The target was a DUF4238 domain-containing protein from Pseudomonadota.

Target sequence: MTVLPRLILLHKQATSGRVRFLCPGSGVVAFKPLPALSALRDEDYSPTIQFHPTAVVREAEIQLGLAEGAIEPVADFQAWVDTPEGDLPVLLAAFVGIDPPFAAAERIHARFIAITESRQLSELERNLLRRAYEHVLG

Starting binder sequence: NELENLFKLLDMFDADIAEYILDEYIDDGYDDPEIINFMRSLIKKKERQGGGSSRRRQRLRRYRRLRRQ

Predicted starting complex, target first:
């Protein structure tokens, strides 16, 4: 069974380096919660399976009502979540543009959060955000 | 409590990123000097324990300077 990847979606402001994460509902892995009993695999877990991010990025643009090219994949980031149905890859992608697409987020009842606003997230998702934040600031 | 939450967040990161997050928190309006000074002392202790990257720290400090201009 092939499991489709999920995305963490972020905006990094070029001048300030300020990072905001799209938070649909209560989580940051778009666009629905991770399954119950999920656990984040270690950072050195690196199966040889490759995923092409273009398809999942396009689906994210469609769900947000954004034009093609509004979201770009962030290279060299991949996390794995152990779920009851198998390993789930989590990729990283960033919104193109000077500002976050706040109106698009509002249309789907999502919001952008800074790393300082992550206290409501599960430990799994806080660790995913830690990795993503370190990656884009890196 | 808010102090505990901030501590947990900063503790997740190396000292260079923790310093950057604390500065972002202050820029967003947090201004309790006792808590800020406490958190800076914890970050300094993390640096002594081998936390962070010198090159990344310089880049993050440049971001902050540009944002404040």
């Amino acid at each position: 069974m092939t499991v489709l990847p999920r995305l963490i979606l972020l905006h990094k402001q070029a001048t300030s380096g300020r990072v905001r994460f799209l938070c649909p509902g209560s989580g940051v892995v778009a666009f629905k919660p991770l399954p119950a009993l999920s656990a984040l695999r270690d950072e050195d877990y690196s199966p040889t399976i490759q995923f092409h991010p273009t398809a999942v990025v396009r689906e994210a643009e469609i769900q947000l009502g954004l034009a093609e090219g509004a979201i770009e994949p962030v290279a060299d980031f991949q996390a794995w979540v152990d779920t009851p149905e198998g390993d789930l890859p989590v990729l990283l992608a960033a919104f193109v543009g000077i500002d976050p697409p706040f109106a698009a987020a509002e249309r789907i009842h999502a919001r952008f959060i800074a790393i300082t606003e992550s206290r409501q997230l599960s430990e799994l998702e806080r660790n995913l955000l830690r990795r993503a934040y370190e990656h884009v600031l890196g | 409590n808010e102090l505990e939450n901030l501590f947990k967040l900063l503790d997740m990161f190396d000292a260079d990123i923790a310093e950057y997050i604390l500065d972002e928190y202050i820029d967003d309006g947090y201004d309790d000097p006792e808590i800020i000074n406490f958190m800076r002392s914890l970050i300094k202790k993390k640096e002594r324990q081998g936390g962070g990257s010198s090159r990344r720290r310089q880049r993050l400090r440049r971001y902050r300077r540009l944002r404040r201009q």

The structures and the binding effects below were all computed, the effects being judged by a model's view of the interface; nothing was measured.

Trial 1 made the edit E47R. E47 sat on the binder's third helix and had no steady contact with the target. E47R was worth a look, if only because it was predicted to leave binding to the target about where it was. R47 found no steady partner either, and the one change nearby was that the binder's M12 no longer packed against the target's R126. Swapping an acid for a base probably mattered little so far from the target's surface. The starting binder stayed the working design.

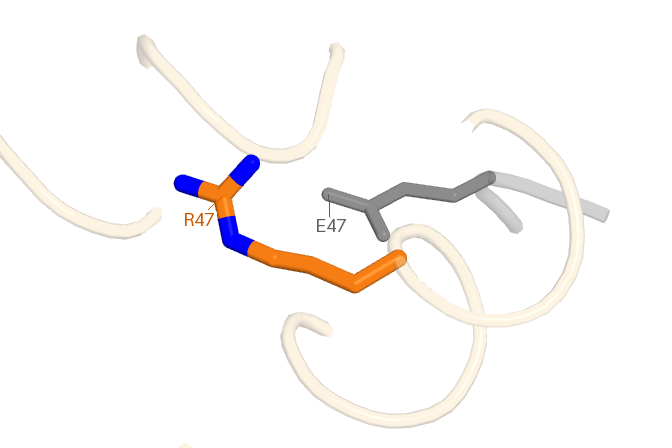
Close-up of E47R, with the old side chain in gray and the new one in orange; no target residue, which would be blue, is close enough to be drawn. Throughout, dashed lines are the polar contacts of just the one model drawn; only those that persist from model to model count as bonds in the text.

Trial 2 joined two edits, M12F + R67K. M12, on the binder's first helix, lay against the target's R126 and R130. R67, on the fourth helix, packed against the target's S16 and sat near R18, a like charge. With M12F + R67K, the complex with the target was expected to form far less readily. The model could not place this variant with confidence, so there were no new contacts to read. Phenylalanine is more rigid than methionine and lysine differs in shape from arginine, but the pair was tried only together and neither edit can be singled out. The working design was unchanged.

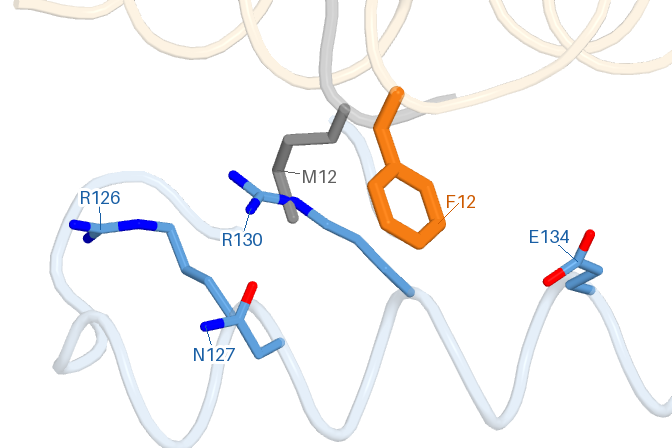
Close-up of M12F, with the target's R126, N127, R130 and E134.

Trial 3 made the edit R56Y. R56, on the binder's fourth helix, packed against G138, the last residue of the target chain. Here R56Y was predicted to lower binding greatly. No trustworthy placement came back, so what Y56 would have touched is unknown. Tyrosine gives up arginine's positive charge and its long, flexible reach, and that loss may be the reason. R56 was kept.

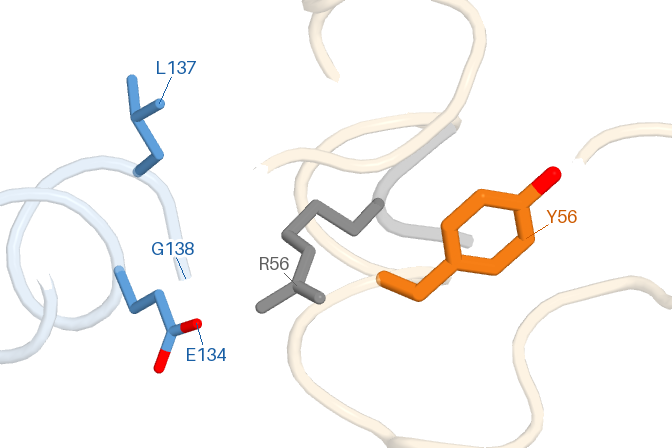
Close-up of R56Y, laid onto the earlier design's pose, with the target's E134, L137 and G138.

Trial 4 made the edit I17R. I17, on the binder's second helix, packed against the target's Y133 and E134. Variant I17R | predicted target affinity versus the working design | higher. R17 packed against E134 and L137 and its side chain hydrogen-bonded to the backbone of G138. Around it, the binder's R59 now packed on G138, Y63 on L137 and L66 on T15, while R67 moved out of R18's neighborhood. A positive, polar side chain probably suited the acidic E134 and the exposed backbone better than a greasy one. I17R was carried forward into the working design.

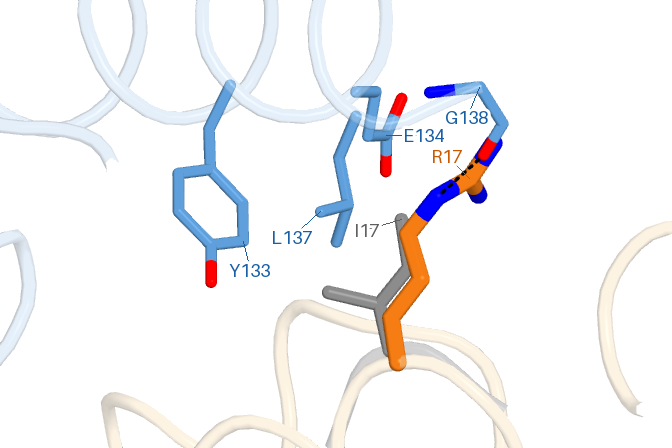
Close-up of I17R, with the target's Y133, E134, L137 and G138.

Trial 5 joined D28L + R59L. D28, on the binder's second helix, formed a salt bridge with the target's R18. R59, on the fourth, hydrogen-bonded through its side chain to the backbone of L137 and G138 and packed on G138. D28L + R59L was worth a look, because it was predicted to impair binding to the target severely. The model settled on no reliable pose. Leucine can form neither a salt bridge nor a side-chain hydrogen bond, so both edits gave something up, and this trial could not divide the blame. Neither was kept.

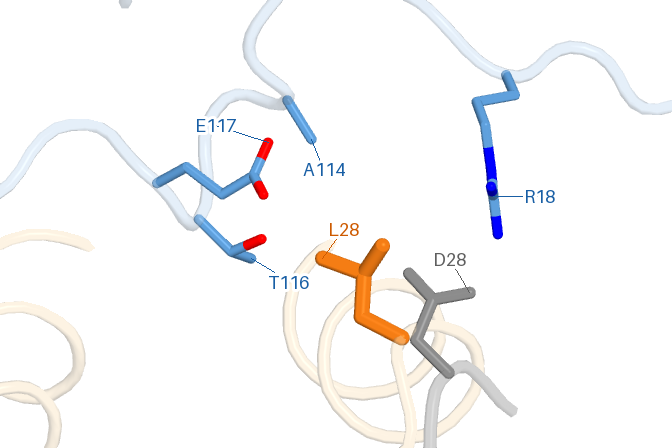
Close-up of D28L, with the target's R18, A114, T116 and E117.

Trial 6 made the edit R59L alone. R59 had the same partners as before, the backbone of the target's L137 and G138. If the binder underwent R59L, its complex with the target was expected to form far less readily. Again there was no dependable pose. The likely reason is the loss of a polar, charged side chain that had been bonding to the target's backbone. The result also showed that R59L was enough by itself for a large predicted loss, leaving D28L's share in the previous trial unknown. The working design kept R59.

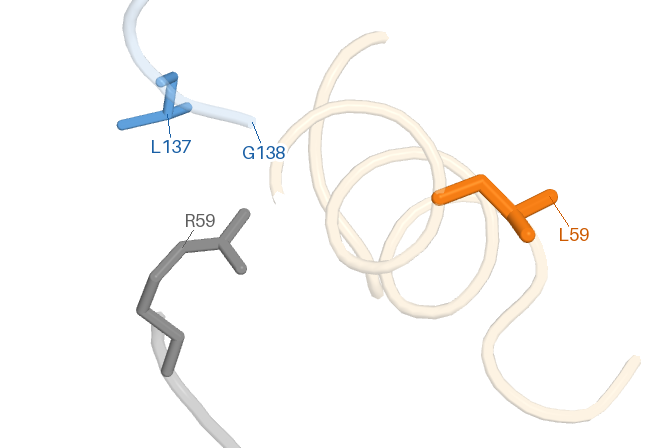
Close-up of R59L, laid onto the earlier design's pose, with the target's L137 and G138.

Trial 7 made the edit R59E, at the same place and with the same contacts at stake. Here R59E was predicted to lower binding by a wide margin. The model gave no confident placement for E59. Glutamate is polar but shorter than arginine and opposite in charge, so polarity alone was probably not enough at this position. R59 stayed.

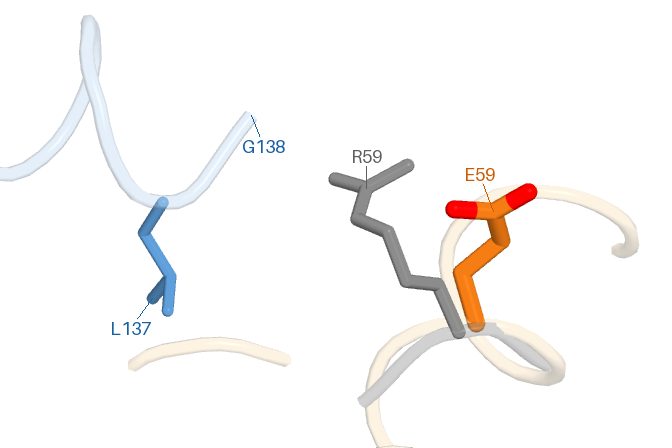
Close-up of R59E, laid onto the earlier design's pose, with the target's L137 and G138.

Trial 8 made the edit L66A. L66, on the binder's fourth helix, packed against the target's T15, a loop residue. Variant L66A | predicted target affinity versus the working design | higher. A66 still rested against T15, and the neighboring R67 gave up its packing on S16. Nothing was gained in the contacts, so they do not explain the improvement. L66A joined I17R in the working design.

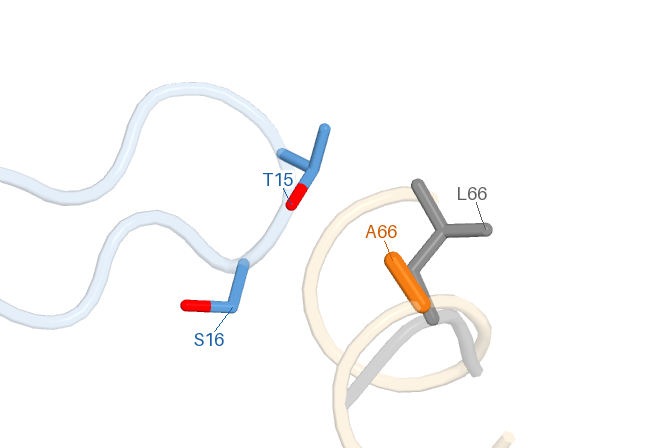
Close-up of L66A, with the target's T15 and S16.

Trial 9 made the edit R17L. R17 packed against the target's E134 and L137 and hydrogen-bonded to the backbone of G138. R17L was worth a look, because it was predicted to impair binding to the target. L17 kept the packing on E134 and L137 but not the hydrogen bond. The binder's F13 gained I115, while R59 let go of its packing on G138 and L60 of L137. Leucine fills space but has no charge or polar group, which fits the gain seen when isoleucine here became arginine. R17 was retained.

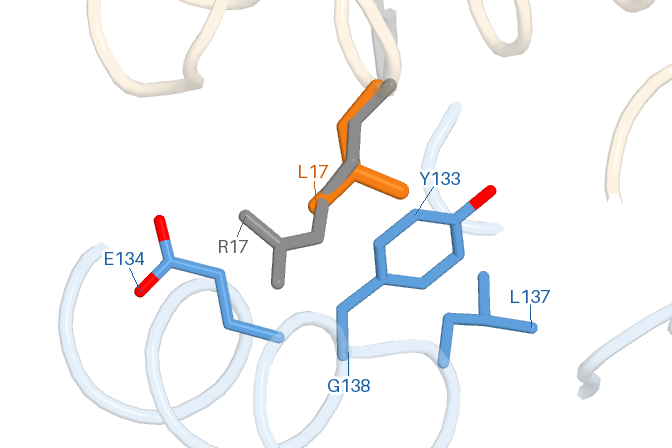
Close-up of R17L, with the target's Y133, E134, L137 and G138.

Trial 10 made the edit Y63F. Y63, on the binder's fourth helix, hydrogen-bonded to the target's K12 and packed against T15, S16, G17 and L137. With Y63F, the complex with the target was expected to form far less readily. F63 touched only S16 and G17. Elsewhere the binder's R17, Y20 and R59 lost hydrogen bonds to the backbone of G138, S16 and L137 respectively, though Y20 gained packing on Y133 and E24 a hydrogen bond to it. Phenylalanine is tyrosine without the hydroxyl, so that one polar group probably mattered. Y63 was kept.

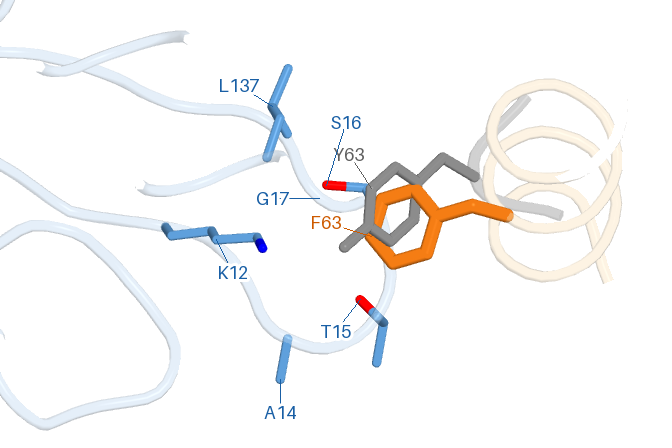
Close-up of Y63F, with the target's K12, A14, T15, S16, G17 and L137.

Trial 11 made the edit Y63H, with the same tyrosine contacts at stake. Here Y63H was predicted to lower binding. H63 hydrogen-bonded to the backbone of T15 and packed on S16 and G17, and the binder's R67 regained S16, but the contacts with K12 and L137 were gone. Histidine is polar yet smaller than tyrosine, and it apparently could not replace everything tyrosine did. The working design did not change.

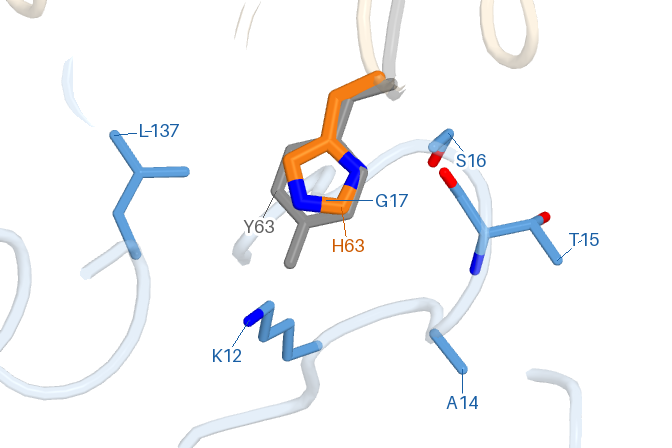
Close-up of Y63H, with the target's K12, A14, T15, S16, G17 and L137.

Trial 12 made the edit E24Y. E24, on the binder's second helix, packed against the target's R18 and formed a salt bridge with it. Variant E24Y | predicted target affinity versus the working design | much lower. The model offered no reliable pose. Tyrosine carries no negative charge to pair with R18, which is the simplest likely reason. E24 stayed.

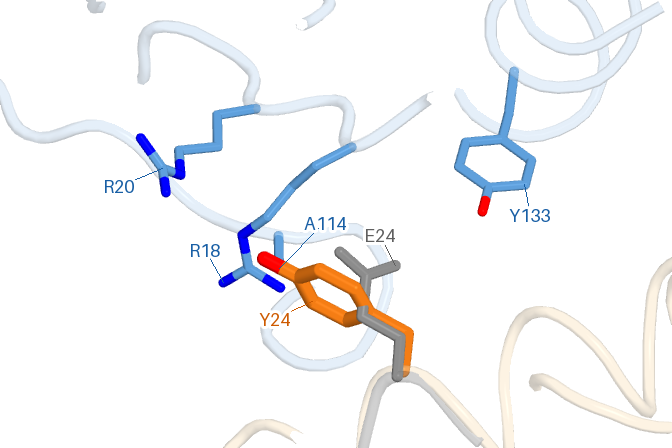
Close-up of E24Y, laid onto the earlier design's pose, with the target's R18, R20, A114 and Y133.

Trial 13 made the edit Y20W. Y20, on the binder's second helix, hydrogen-bonded to the backbone of the target's S16 and packed against L137. Y20W was worth a look, because it was predicted to impair binding to the target severely. No confident placement was found for W20. Tryptophan is bulkier than tyrosine, and the added size may have been hard to fit. Y20 was kept.

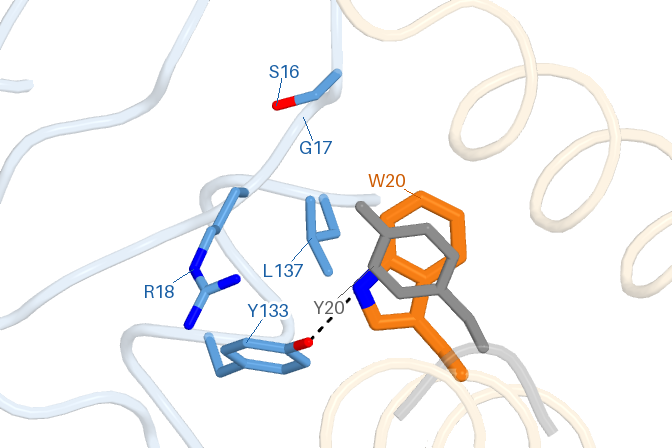
Close-up of Y20W, with the target's S16, G17, R18, Y133 and L137.

Trial 14 joined E24D + D28G. Both old residues, on the binder's second helix, formed salt bridges with the target's R18, and E24 also packed on it. If the binder underwent E24D + D28G, its complex with the target was expected to form far less readily. The pose was again too uncertain to read. Aspartate keeps the charge on a shorter side chain, whereas glycine removes charge and side chain together; the two effects cannot be separated here. Neither edit was kept.

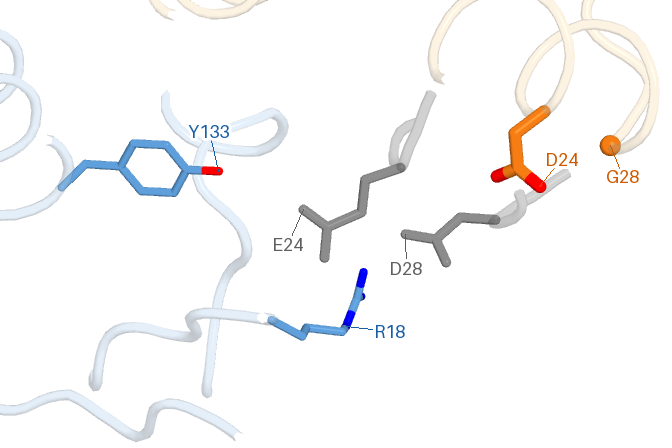
Close-up of E24D + D28G, laid onto the earlier design's pose, with the target's R18 and Y133.

Trial 15 made the edit E24S, once more putting the contacts with the target's R18 at stake. Here E24S was predicted to lower binding greatly. S24 had no steady contact with the target, and the whole binder was modelled in a different pose. Serine is small and uncharged, so losing the pairing with R18 is a likely cause, as it was with tyrosine. E24 remained.

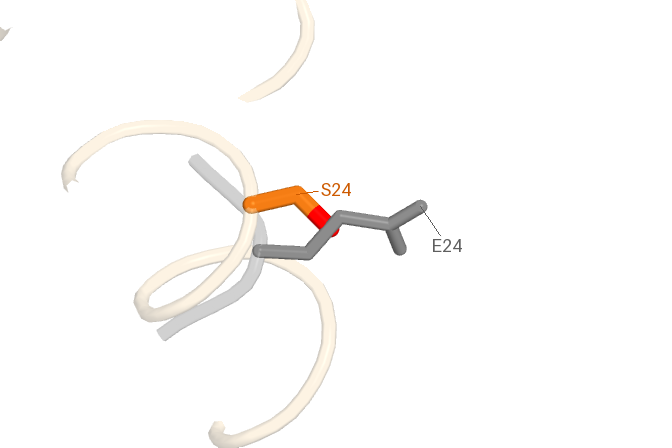
Close-up of E24S, with the old binder laid onto the new pose; no target residue is close enough to be drawn.

Trial 16 joined Y20F + R55E. Y20 had its hydrogen bond to the backbone of the target's S16 and its packing on L137; R55, on the binder's fourth helix, had no steady contact. Variant Y20F + R55E | predicted target affinity versus the working design | higher. F20 kept L137 without the hydrogen bond, and E55 touched nothing steadily. The binder's R67 now packed on S16 and hydrogen-bonded to the backbone of S16 and G17, while A66 left T15. R67's new bonds may have made up for the lost one, but which edit helped is unresolved. Both were carried forward.

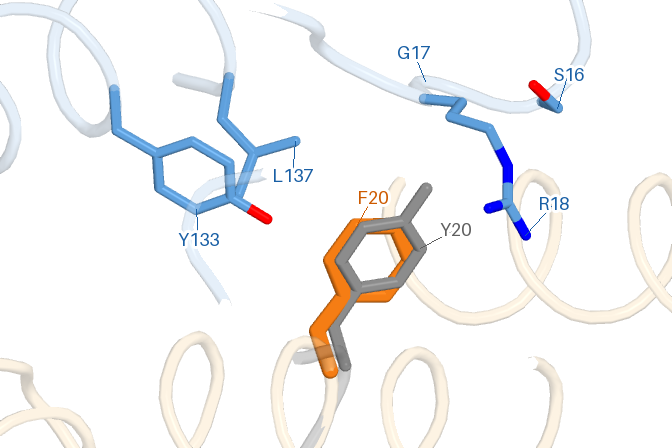
Close-up of Y20F, with the target's S16, G17, R18, Y133 and L137.

Trial 17 joined N1S + E47R. Neither N1, at the start of the binder chain, nor E47 had a steady contact with the target. N1S + E47R was worth a look, because it was predicted to impair binding to the target severely. The model reached no confident pose, and the contacts do not explain why. E47R had been nearly neutral in the starting binder, but that was a different background, so N1S cannot be blamed with certainty. The working design stood.

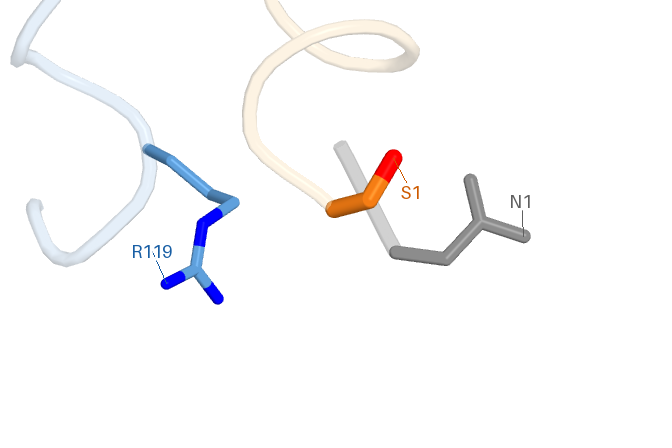
Close-up of N1S, with the target's R119.

The best design overall was therefore the one from trial 16, carrying I17R, Y20F, R55E and L66A. It was predicted to bind far better than the starting binder, with a confidently modelled interface.

Final binder sequence: NELENLFKLLDMFDADRAEFILDEYIDDGYDDPEIINFMRSLIKKKERQGGGSSERRQRLRRYRRARRQ

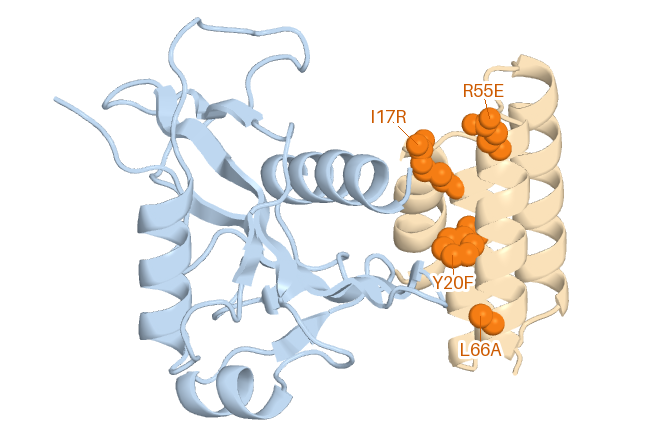
The whole final complex, with the target in pale blue, the binder in pale orange and the side chains that differ from the start as orange spheres.

Taken together, the predictions favored a binder that put arginines at the end of the target chain. Position 59 carried the clearest demand: neither leucine nor glutamate could stand in for arginine beside L137 and G138. Position 17 also favored arginine, which beat both isoleucine and leucine near E134 and G138, and position 56 favored arginine over tyrosine.

Facing the target's R18, the predictions favored acid. Glutamate at position 24 could not be replaced by tyrosine or serine; aspartate was tried only alongside D28G, so it remains open. D28 also paired with R18, but it was edited only in company, so its own weight is unknown.

Position 63 favored tyrosine, whose ring and hydroxyl together served K12, the neighboring loop and L137. Position 20 favored an aromatic of modest size: phenylalanine was accepted, though only together with R55E, and tryptophan was not. At position 66, small alanine was preferred to leucine, for reasons the contacts did not show. The binder's L9, I21, Y25 and L60 supplied packing on I115, T116, Y133 and L137, but were never edited, so their importance is only inferred.

What the predictions advise against is removing charge opposite R18, trading away arginines near G138, or adding bulk at position 20. They also advise caution with paired edits, even at positions that touch nothing: N1S + E47R looked harmless by its contacts and was still predicted to cost a great deal.